Editing a nanobody against a Nitrospirota response regulator receiver protein

The target was a response regulator receiver protein from Nitrospirota, possibly a single domain of it.

Target sequence: MINEALLKTLTVLYVEDNDLVKRMLTKFLRRRVGNIYDKSNGKEGLDVYVKHQDEIDVVITGIEMPIMSGKEMIERIFEIDQFQPIIITTACRDEEHTSDKVCKNVIKPINEDDLLESIIYCVEKRVSQEISSNVSLAEHV

Starting nanobody, numbered sequentially rather than by an antibody scheme: EVQLVESGGGLVQAGESLRLSCAASGSSSPIFFAGWYRQPPGKQREGVAAILSTDKTSYAESVKGRFAISKANAKNTVYLQMNSLRPEDTAVYYCKVYAPRNRYWGQGTQVTVSS

The predicted pose of the binder on its target:
Amino acid sequence: MINEALLKTLTVLYVEDNDLVKRMLTKFLRRRVGNIYDKSNGKEGLDVYVKHQDEIDVVITGIEMPIMSGKEMIERIFEIDQFQPIIITTACRDEEHTSDKVCKNVIKPINEDDLLESIIYCVEKRVSQEISSNVSLAEHV
Amino acid sequence: EVQLVESGGGLVQAGESLRLSCAASGSSSPIFFAGWYRQPPGKQREGVAAILSTDKTSYAESVKGRFAISKANAKNTVYLQMNSLRPEDTAVYYCKVYAPRNRYWGQGTQVTVSS
Repeated sequence: MINEALLKTLTVLYVEDNDLVKRMLTKFLRRRVGNIYDKSNGKEGLDVYVKHQDEIDVVITGIEMPIMSGKEMIERIFEIDQFQPIIITTACRDEEHTSDKVCKNVIKPINEDDLLESIIYCVEKRVSQEISSNVSLAEHV
Repeated sequence: EVQLVESGGGLVQAGESLRLSCAASGSSSPIFFAGWYRQPPGKQREGVAAILSTDKTSYAESVKGRFAISKANAKNTVYLQMNSLRPEDTAVYYCKVYAPRNRYWGQGTQVTVSS
């Protein structure tokens, strides 16, 4: 079963350029997680990420967006925090619309329960990666 | 706001045991998952152990078989049982828990292991 109490502890950054899709999923996530920032392109997403990096537990993003693509935003985020949990949402399974570097690639249409399970999985996977990597954690004070 | 209070550190001789505690105070929320980290003298902070919401655990290679992480949800407390301590385990130990509103680290507790 999905751990609802755990979800309420999490902050999500959701980046999606399709306004209707964004509004629908944001409405769903806002009822399930503790906090959400929703943005319309990779540049806005990156700006919010930089401002709030210590607060954001997971980034959920599309790929094809105006101004800055999801892939460029993801690369910029990994320059800041190599362990940042990221979930890609995409209609396409190909390499242009997915990434091996992110925690999960979720194919549209999005199953809401699967997305919530992916959020929890990715946040917990980050902790395990921090323990096993032997990498310095000084940036998380 | 959640505040984390680590305790249980101290000075011990090599081969002895200590049990660290990390209590989440100021909140009724349970601890969902947590990690212990340490900062040895003159070195950067490193991961030691984690316990996930499923109770699955993971450990740094240097502590496997000697350390055990656990949690007691009724007490909002995470523990690190440290057995067969070595001088190399000397460090300030920190816990990090996932709880609402962004208090991720405690102040730390000193563990000193003499030979």

All structures and binding outcomes here were computed, and none came from an assay.

Trial 1. Phe32Gln + Asn102Gly gave what was probably a better binder, according to the prediction. In CDR1, Gln32 kept phenylalanine's packing against the target's Ala5, Leu6 and Thr9 and added a hydrogen bond to Asn3. In CDR3, Gly102 made a backbone hydrogen bond with Thr9, where asparagine had no steady contact, and neighbouring Arg101 made one with Lys8. Either edit could have helped, and both were carried forward.

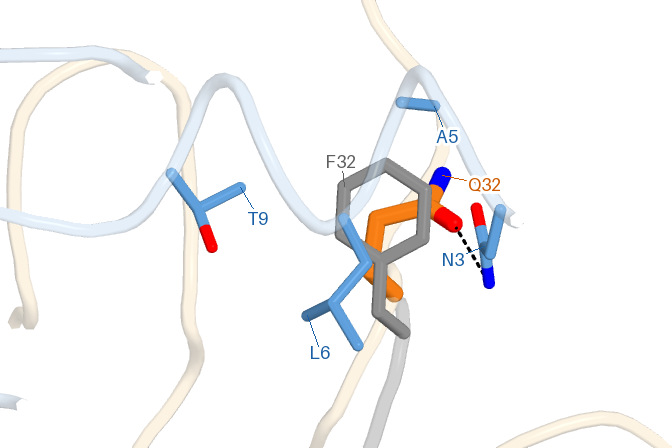
Phe32Gln beside target Asn3, Ala5, Leu6 and Thr9, with the old side chain gray, the new one orange and the target's residues blue. Here and below, any dashes link polar atoms that lie close in one sampled model; the text follows the consensus of the predictions, so the two can differ.

Trial 2. With Ala50His + Arg103Leu included, the binder was predicted to fall far below the best design so far. No reliable pose emerged. Ala50 in CDR2 had rested against the target's Ile131, while Arg103 in CDR3 had formed a salt bridge with Asp57 and a hydrogen bond to Asp54's backbone. Histidine may have crowded the first site, and leucine could supply neither bond at the second.

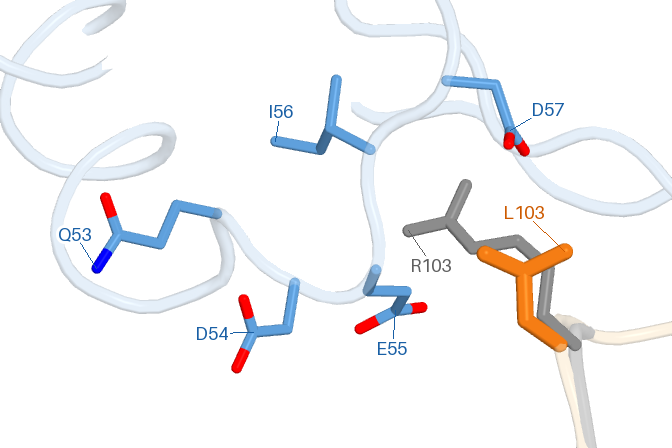
Arg103Leu laid onto the earlier pose, near target Asp54, Glu55 and Asp57.

Trial 3. The binder bearing Gly102Leu + Arg103Glu was expected to stick much less well than the best design so far. It could not be placed with confidence. Glutamate would put a negative charge beside the target's Asp57, and leucine might have disturbed the backbone bond to Thr9.

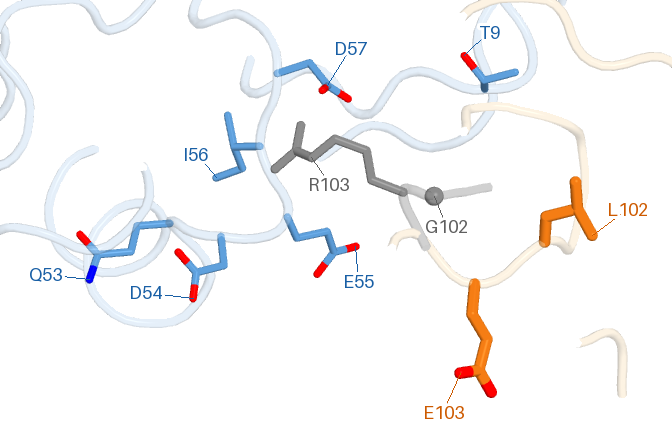
Gly102Leu + Arg103Glu laid onto the earlier pose, near target Thr9, Asp54 and Asp57.

Trial 4. Modelling Ala50Met + Arg101Ser suggested much poorer binding, with no dependable pose. Arg101 had held the target's Lys8 through its backbone, which serine could in principle also do. That made crowding at Ile131 by the larger methionine a plausible but unproven cause.

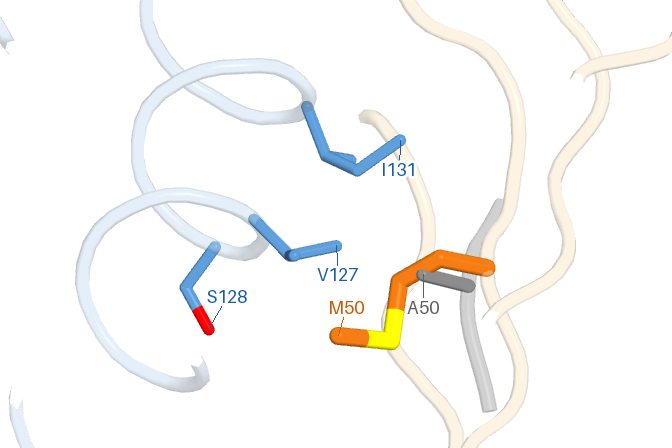
Ala50Met near target Val127, Ser128 and Ile131.

Trial 5. Leu52Val + Arg103Gln was probably a neutral change in predicted binding, and was not kept. Val52 in CDR2 packed against the target's Val127 as leucine had. Gln103 gave up the salt bridge but hydrogen-bonded to Asp57 and the backbone of Thr9, so an uncharged polar side chain seemed able to serve here.

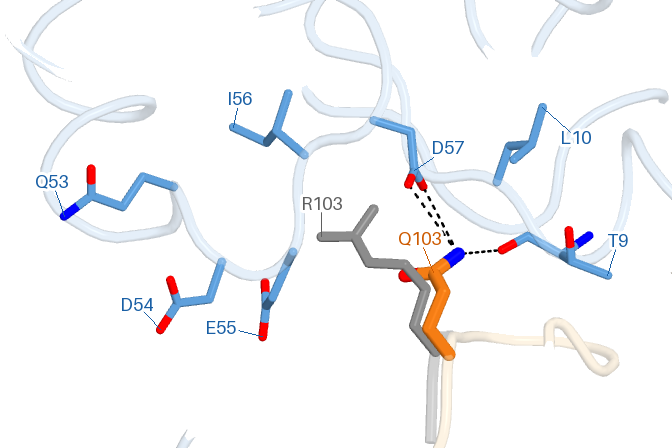
Arg103Gln near target Thr9, Asp54 and Asp57.

Trial 6. With Tyr59Ser + Arg103Tyr, the binder was expected to underperform the best design so far by a wide margin. Its pose was uncertain. Tyr59 in CDR2 had only grazed the target's Ile131, though it may have supported the nanobody's own structure. Tyrosine at 103 lacked the charge to pair with Asp57.

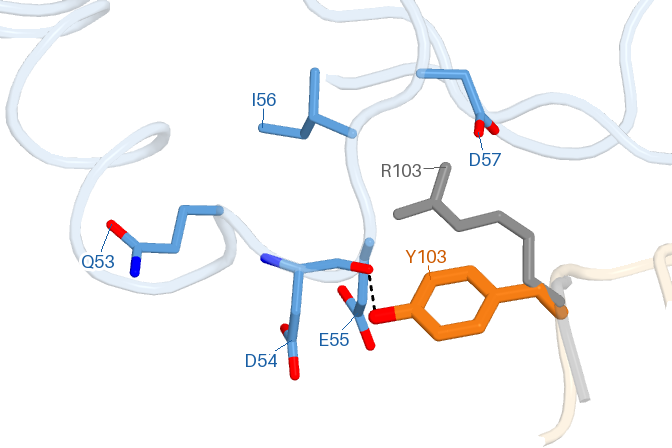
Arg103Tyr near target Asp54, Glu55 and Asp57.

Trial 7. The binder bearing Lys96Met + Arg101Lys was modelled as sticking less well than the best design so far. At the base of CDR3, Met96 traded a salt bridge with the target's Glu130 for packing against Val127. Lys101 lost the backbone bond to Lys8 and only brushed Thr9. The binder's Arg103 paired with Glu130 instead, near the like-charged Arg126, which apparently did not compensate.

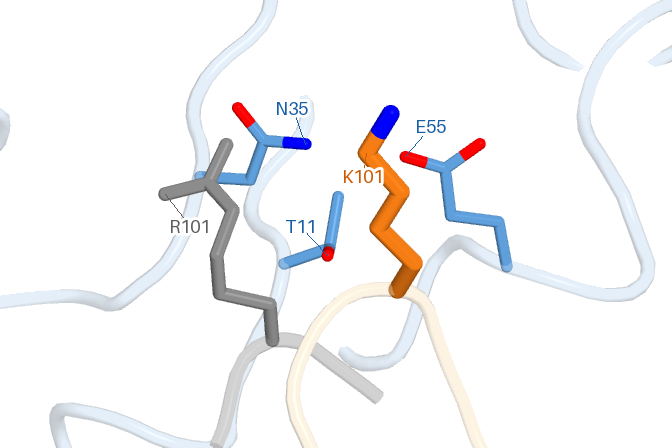
Arg101Lys near target Thr11, Asn35 and Glu55, with the old binder laid onto the new pose.

Trial 8. Predictions for Leu52Phe + Arg103Tyr suggested poorer binding. Phe52 packed against the target's Glu124 as well as Val127. Tyr103 kept the hydrogen bond to Asp54's backbone but lost the salt bridge and packing with Asp57, the likelier cost. A pose survived with Tyr103 here, hinting that Tyr59Ser had contributed to the result of trial 6.

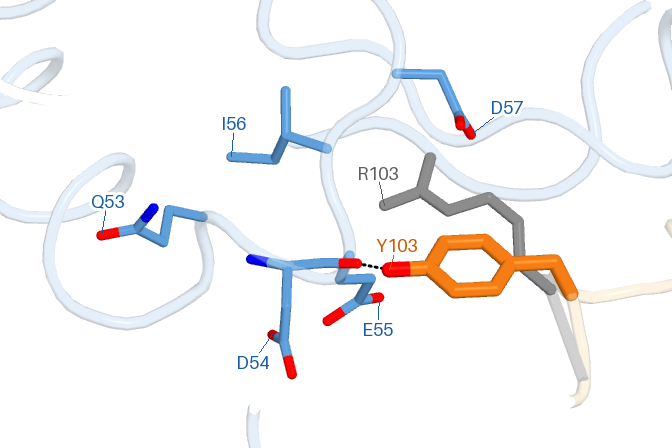
Arg103Tyr beside target residues Gln53 to Asp57.

Trial 9. Pro100Leu + Arg103Ile gave a far worse predicted binder, and the pose shifted. In CDR3, Leu100 reached the target's Asn3 and Leu6, where proline had only skimmed Lys8 and Thr9. Ile103 left Asp54 and Asp57 for Leu6, while the binder's Gln32 lost its packing on Ala5 and Leu6. The new hydrophobic side chains seemed to displace useful contacts.

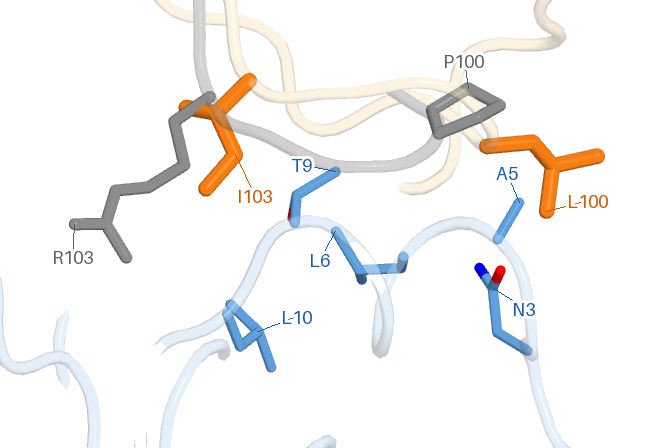
Pro100Leu + Arg103Ile near target Asn3, Leu6 and Thr9, with the old binder laid onto the new pose.

Trial 10. With Ser53Asn included, the binder was predicted to outbind the best design so far. Serine in CDR2 had hydrogen-bonded to the target's Glu124. Asparagine held Glu124 through a backbone hydrogen bond and also reached Asn3, probably helping by linking two parts of the target. This edit was kept.

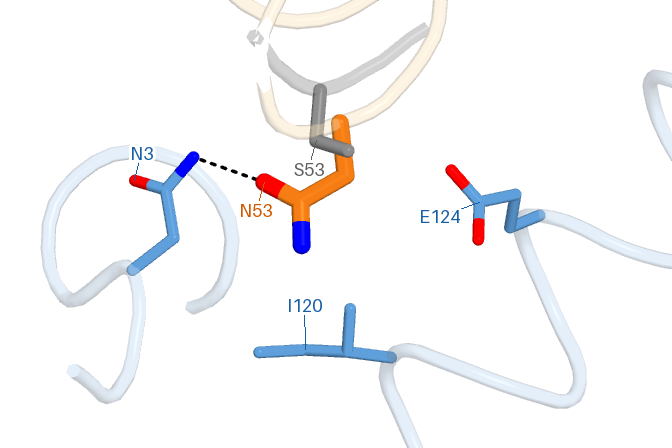
Ser53Asn near target Asn3, Ile120 and Glu124.

Trial 11. The binder bearing Lys96Glu was expected to stick far less well than the best design so far. No trustworthy pose remained. The lysine had formed a salt bridge with the target's Glu130, so this lone edit most likely turned attraction into repulsion.

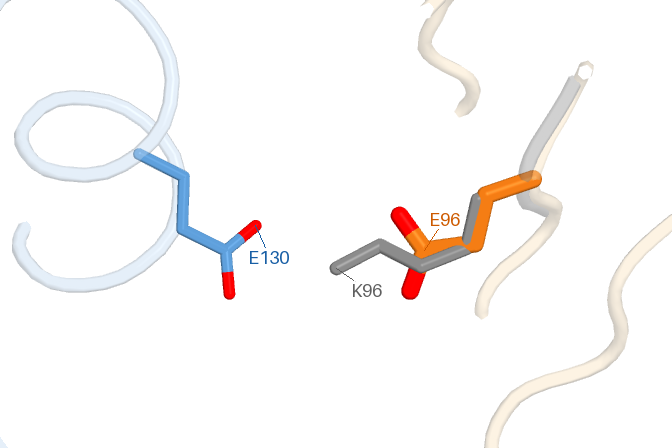
Lys96Glu laid onto the earlier pose, beside target Glu130.

Trial 12. Modelling Ala50Leu + Tyr59Arg suggested much poorer binding, without a settled pose. Both original residues had lain by the target's Ile131, alanine packing against it and tyrosine making slight contact. Leucine may have been too bulky, and arginine brought charge toward a hydrophobic side chain.

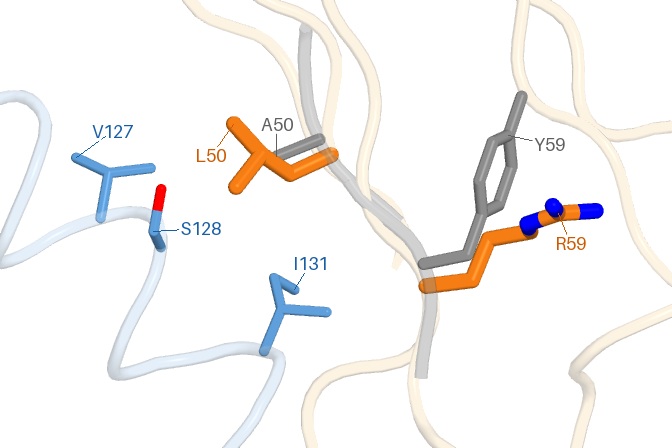
Ala50Leu + Tyr59Arg near target Val127, Ser128 and Ile131.

Trial 13. Ala50Leu + Arg101Leu was computed to be a far worse binder, again with no convincing pose. Ala50's packing on the target's Ile131 and Arg101's backbone bond to Lys8 were both at stake. Histidine, methionine and leucine at 50 had now all accompanied large drops, suggesting limited room, although none was tested alone.

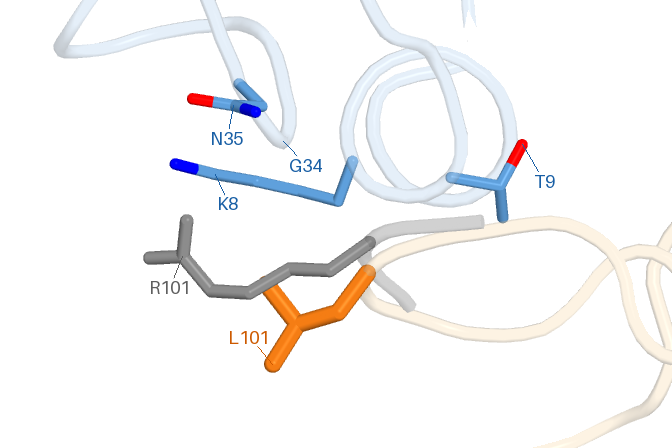
Arg101Leu near target Lys8, Thr9, Gly34 and Asn35.

Trial 14. With Gln32Tyr, the binder was predicted to underperform the best design so far. Tyrosine still packed against the target's Ala5, Leu6 and Thr9, but the hydrogen bond to Asn3 vanished, as did the backbone bond from the binder's Asn53 to Glu124. Together with trial 1, this suggested that an amide suited the site better than an aromatic ring.

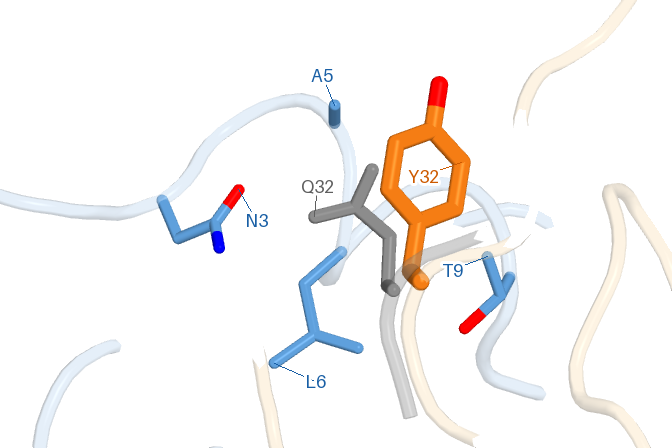
Gln32Tyr beside target Asn3, Ala5, Leu6 and Thr9.

Trial 15. The binder bearing Phe33Ile + Ser58Val was modelled as sticking better than the best design so far. Ile33 in CDR1 kept the target's Leu6 and Val127 while giving up Val123 and Glu124. Val58 in CDR2 packed against Ser128 and Ile131, where serine had hardly reached Ile131. The binder's Asn53 also gained packing on Leu6 and another hydrogen bond to Glu124. Compact branched side chains may have fitted this helical surface more snugly, and both edits were kept.

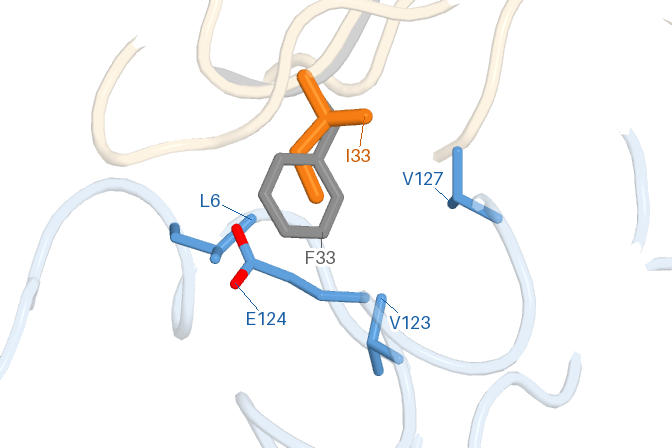
Phe33Ile near target Leu6, Val123, Glu124 and Val127.

Trial 16. Predictions for Leu52Phe + Tyr98Arg suggested essentially unchanged binding, so neither was kept. Phe52 matched leucine's packing on the target's Glu124 and Val127. Arg98 in CDR3 gained a salt bridge with Asp57 and a hydrogen bond to Thr9's backbone, but lost tyrosine's packing on Val123 and Val127. The binder's Gln32 and Asn53 also shed contacts, so gains and losses may have cancelled.

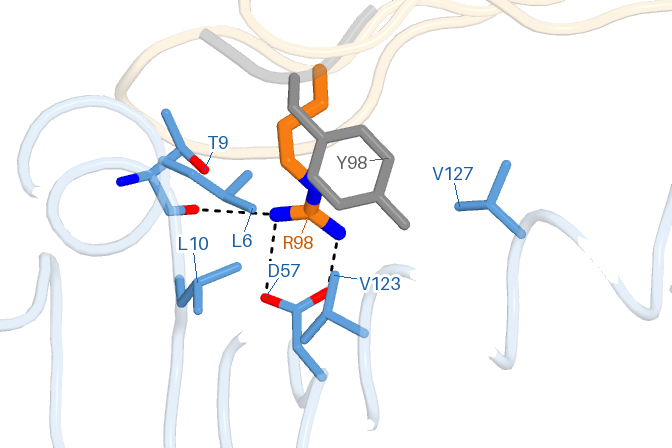
Tyr98Arg near target Thr9, Leu10, Asp57, Val123 and Val127.

Trial 17. Lys56Arg + Pro100Gly gave a probably better binder in the prediction, and both were carried forward. Arg56 in CDR2 just brushed the target's Ser128, where lysine had no steady contact, and Gly100 only skimmed Ala5, Lys8 and Thr9. The binder's Asn53 and Gly102 each lost a hydrogen bond, so the contacts did not explain the gain.

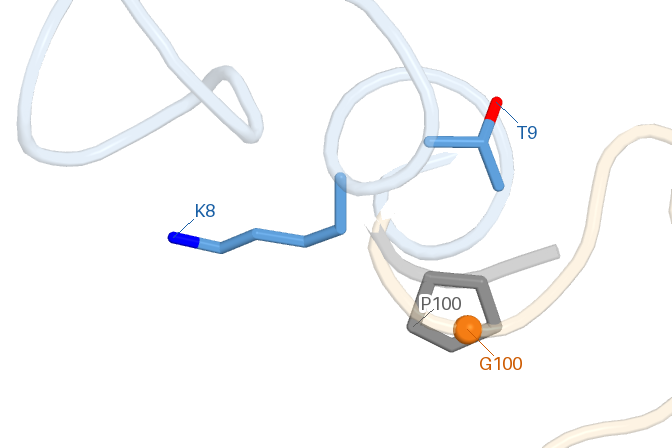
Pro100Gly near target Lys8 and Thr9.

Trial 18. With Ala50Ser + Lys96Arg included, the binder was expected to track the best design so far closely. Ser50 still packed against the target's Ile131, and Arg96 preserved the salt bridge with Glu130. Keeping one side chain small and the other positive seemed sufficient, but neither edit was adopted.

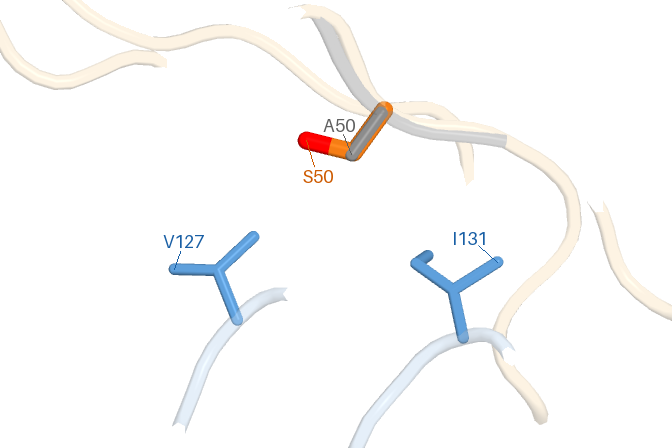
Ala50Ser near target Val127 and Ile131.

The best design overall came from trial 17 and was predicted to bind far better than the start, with a confidently modelled interface. It carried Phe32Gln + Phe33Ile + Ser53Asn + Lys56Arg + Ser58Val + Pro100Gly + Asn102Gly.

Final sequence: EVQLVESGGGLVQAGESLRLSCAASGSSSPIQIAGWYRQPPGKQREGVAAILNTDRTVYAESVKGRFAISKANAKNTVYLQMNSLRPEDTAVYYCKVYAGRGRYWGQGTQVTVSS

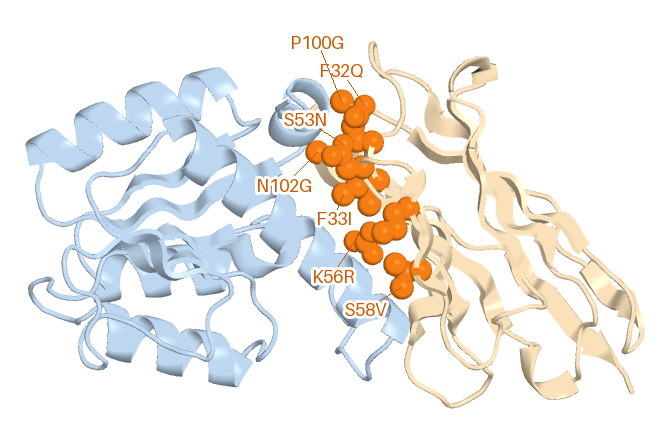
The whole final complex, with the target pale blue, the binder pale orange and side chains that differ from the start shown as orange spheres.

For this target, the predictions favored hydrophobic packing bordered by well-matched polar groups. The binder's Ile33, Leu52, Val58 and Tyr98 covered the target's surface around Leu6, Val127 and Ile131, with a small alanine or serine at binder position 50. Amides at binder positions 32 and 53 hydrogen-bonded to the target's Asn3. The unedited framework residues Tyr37, Arg45 and Trp105 added contacts with the target's Glu130, Leu137 and His140.

The predictions also favored lysine or arginine at binder position 96, facing the target's Glu130, and arginine or perhaps glutamine at 103, facing Asp57. The clearest things to avoid, each tested alone, were glutamate at 96 and tyrosine at 32. Paired edits also argued, less firmly, against bulk at 50, against hydrophobic, aromatic or acidic side chains at 103, and against replacing Tyr59 or Arg101.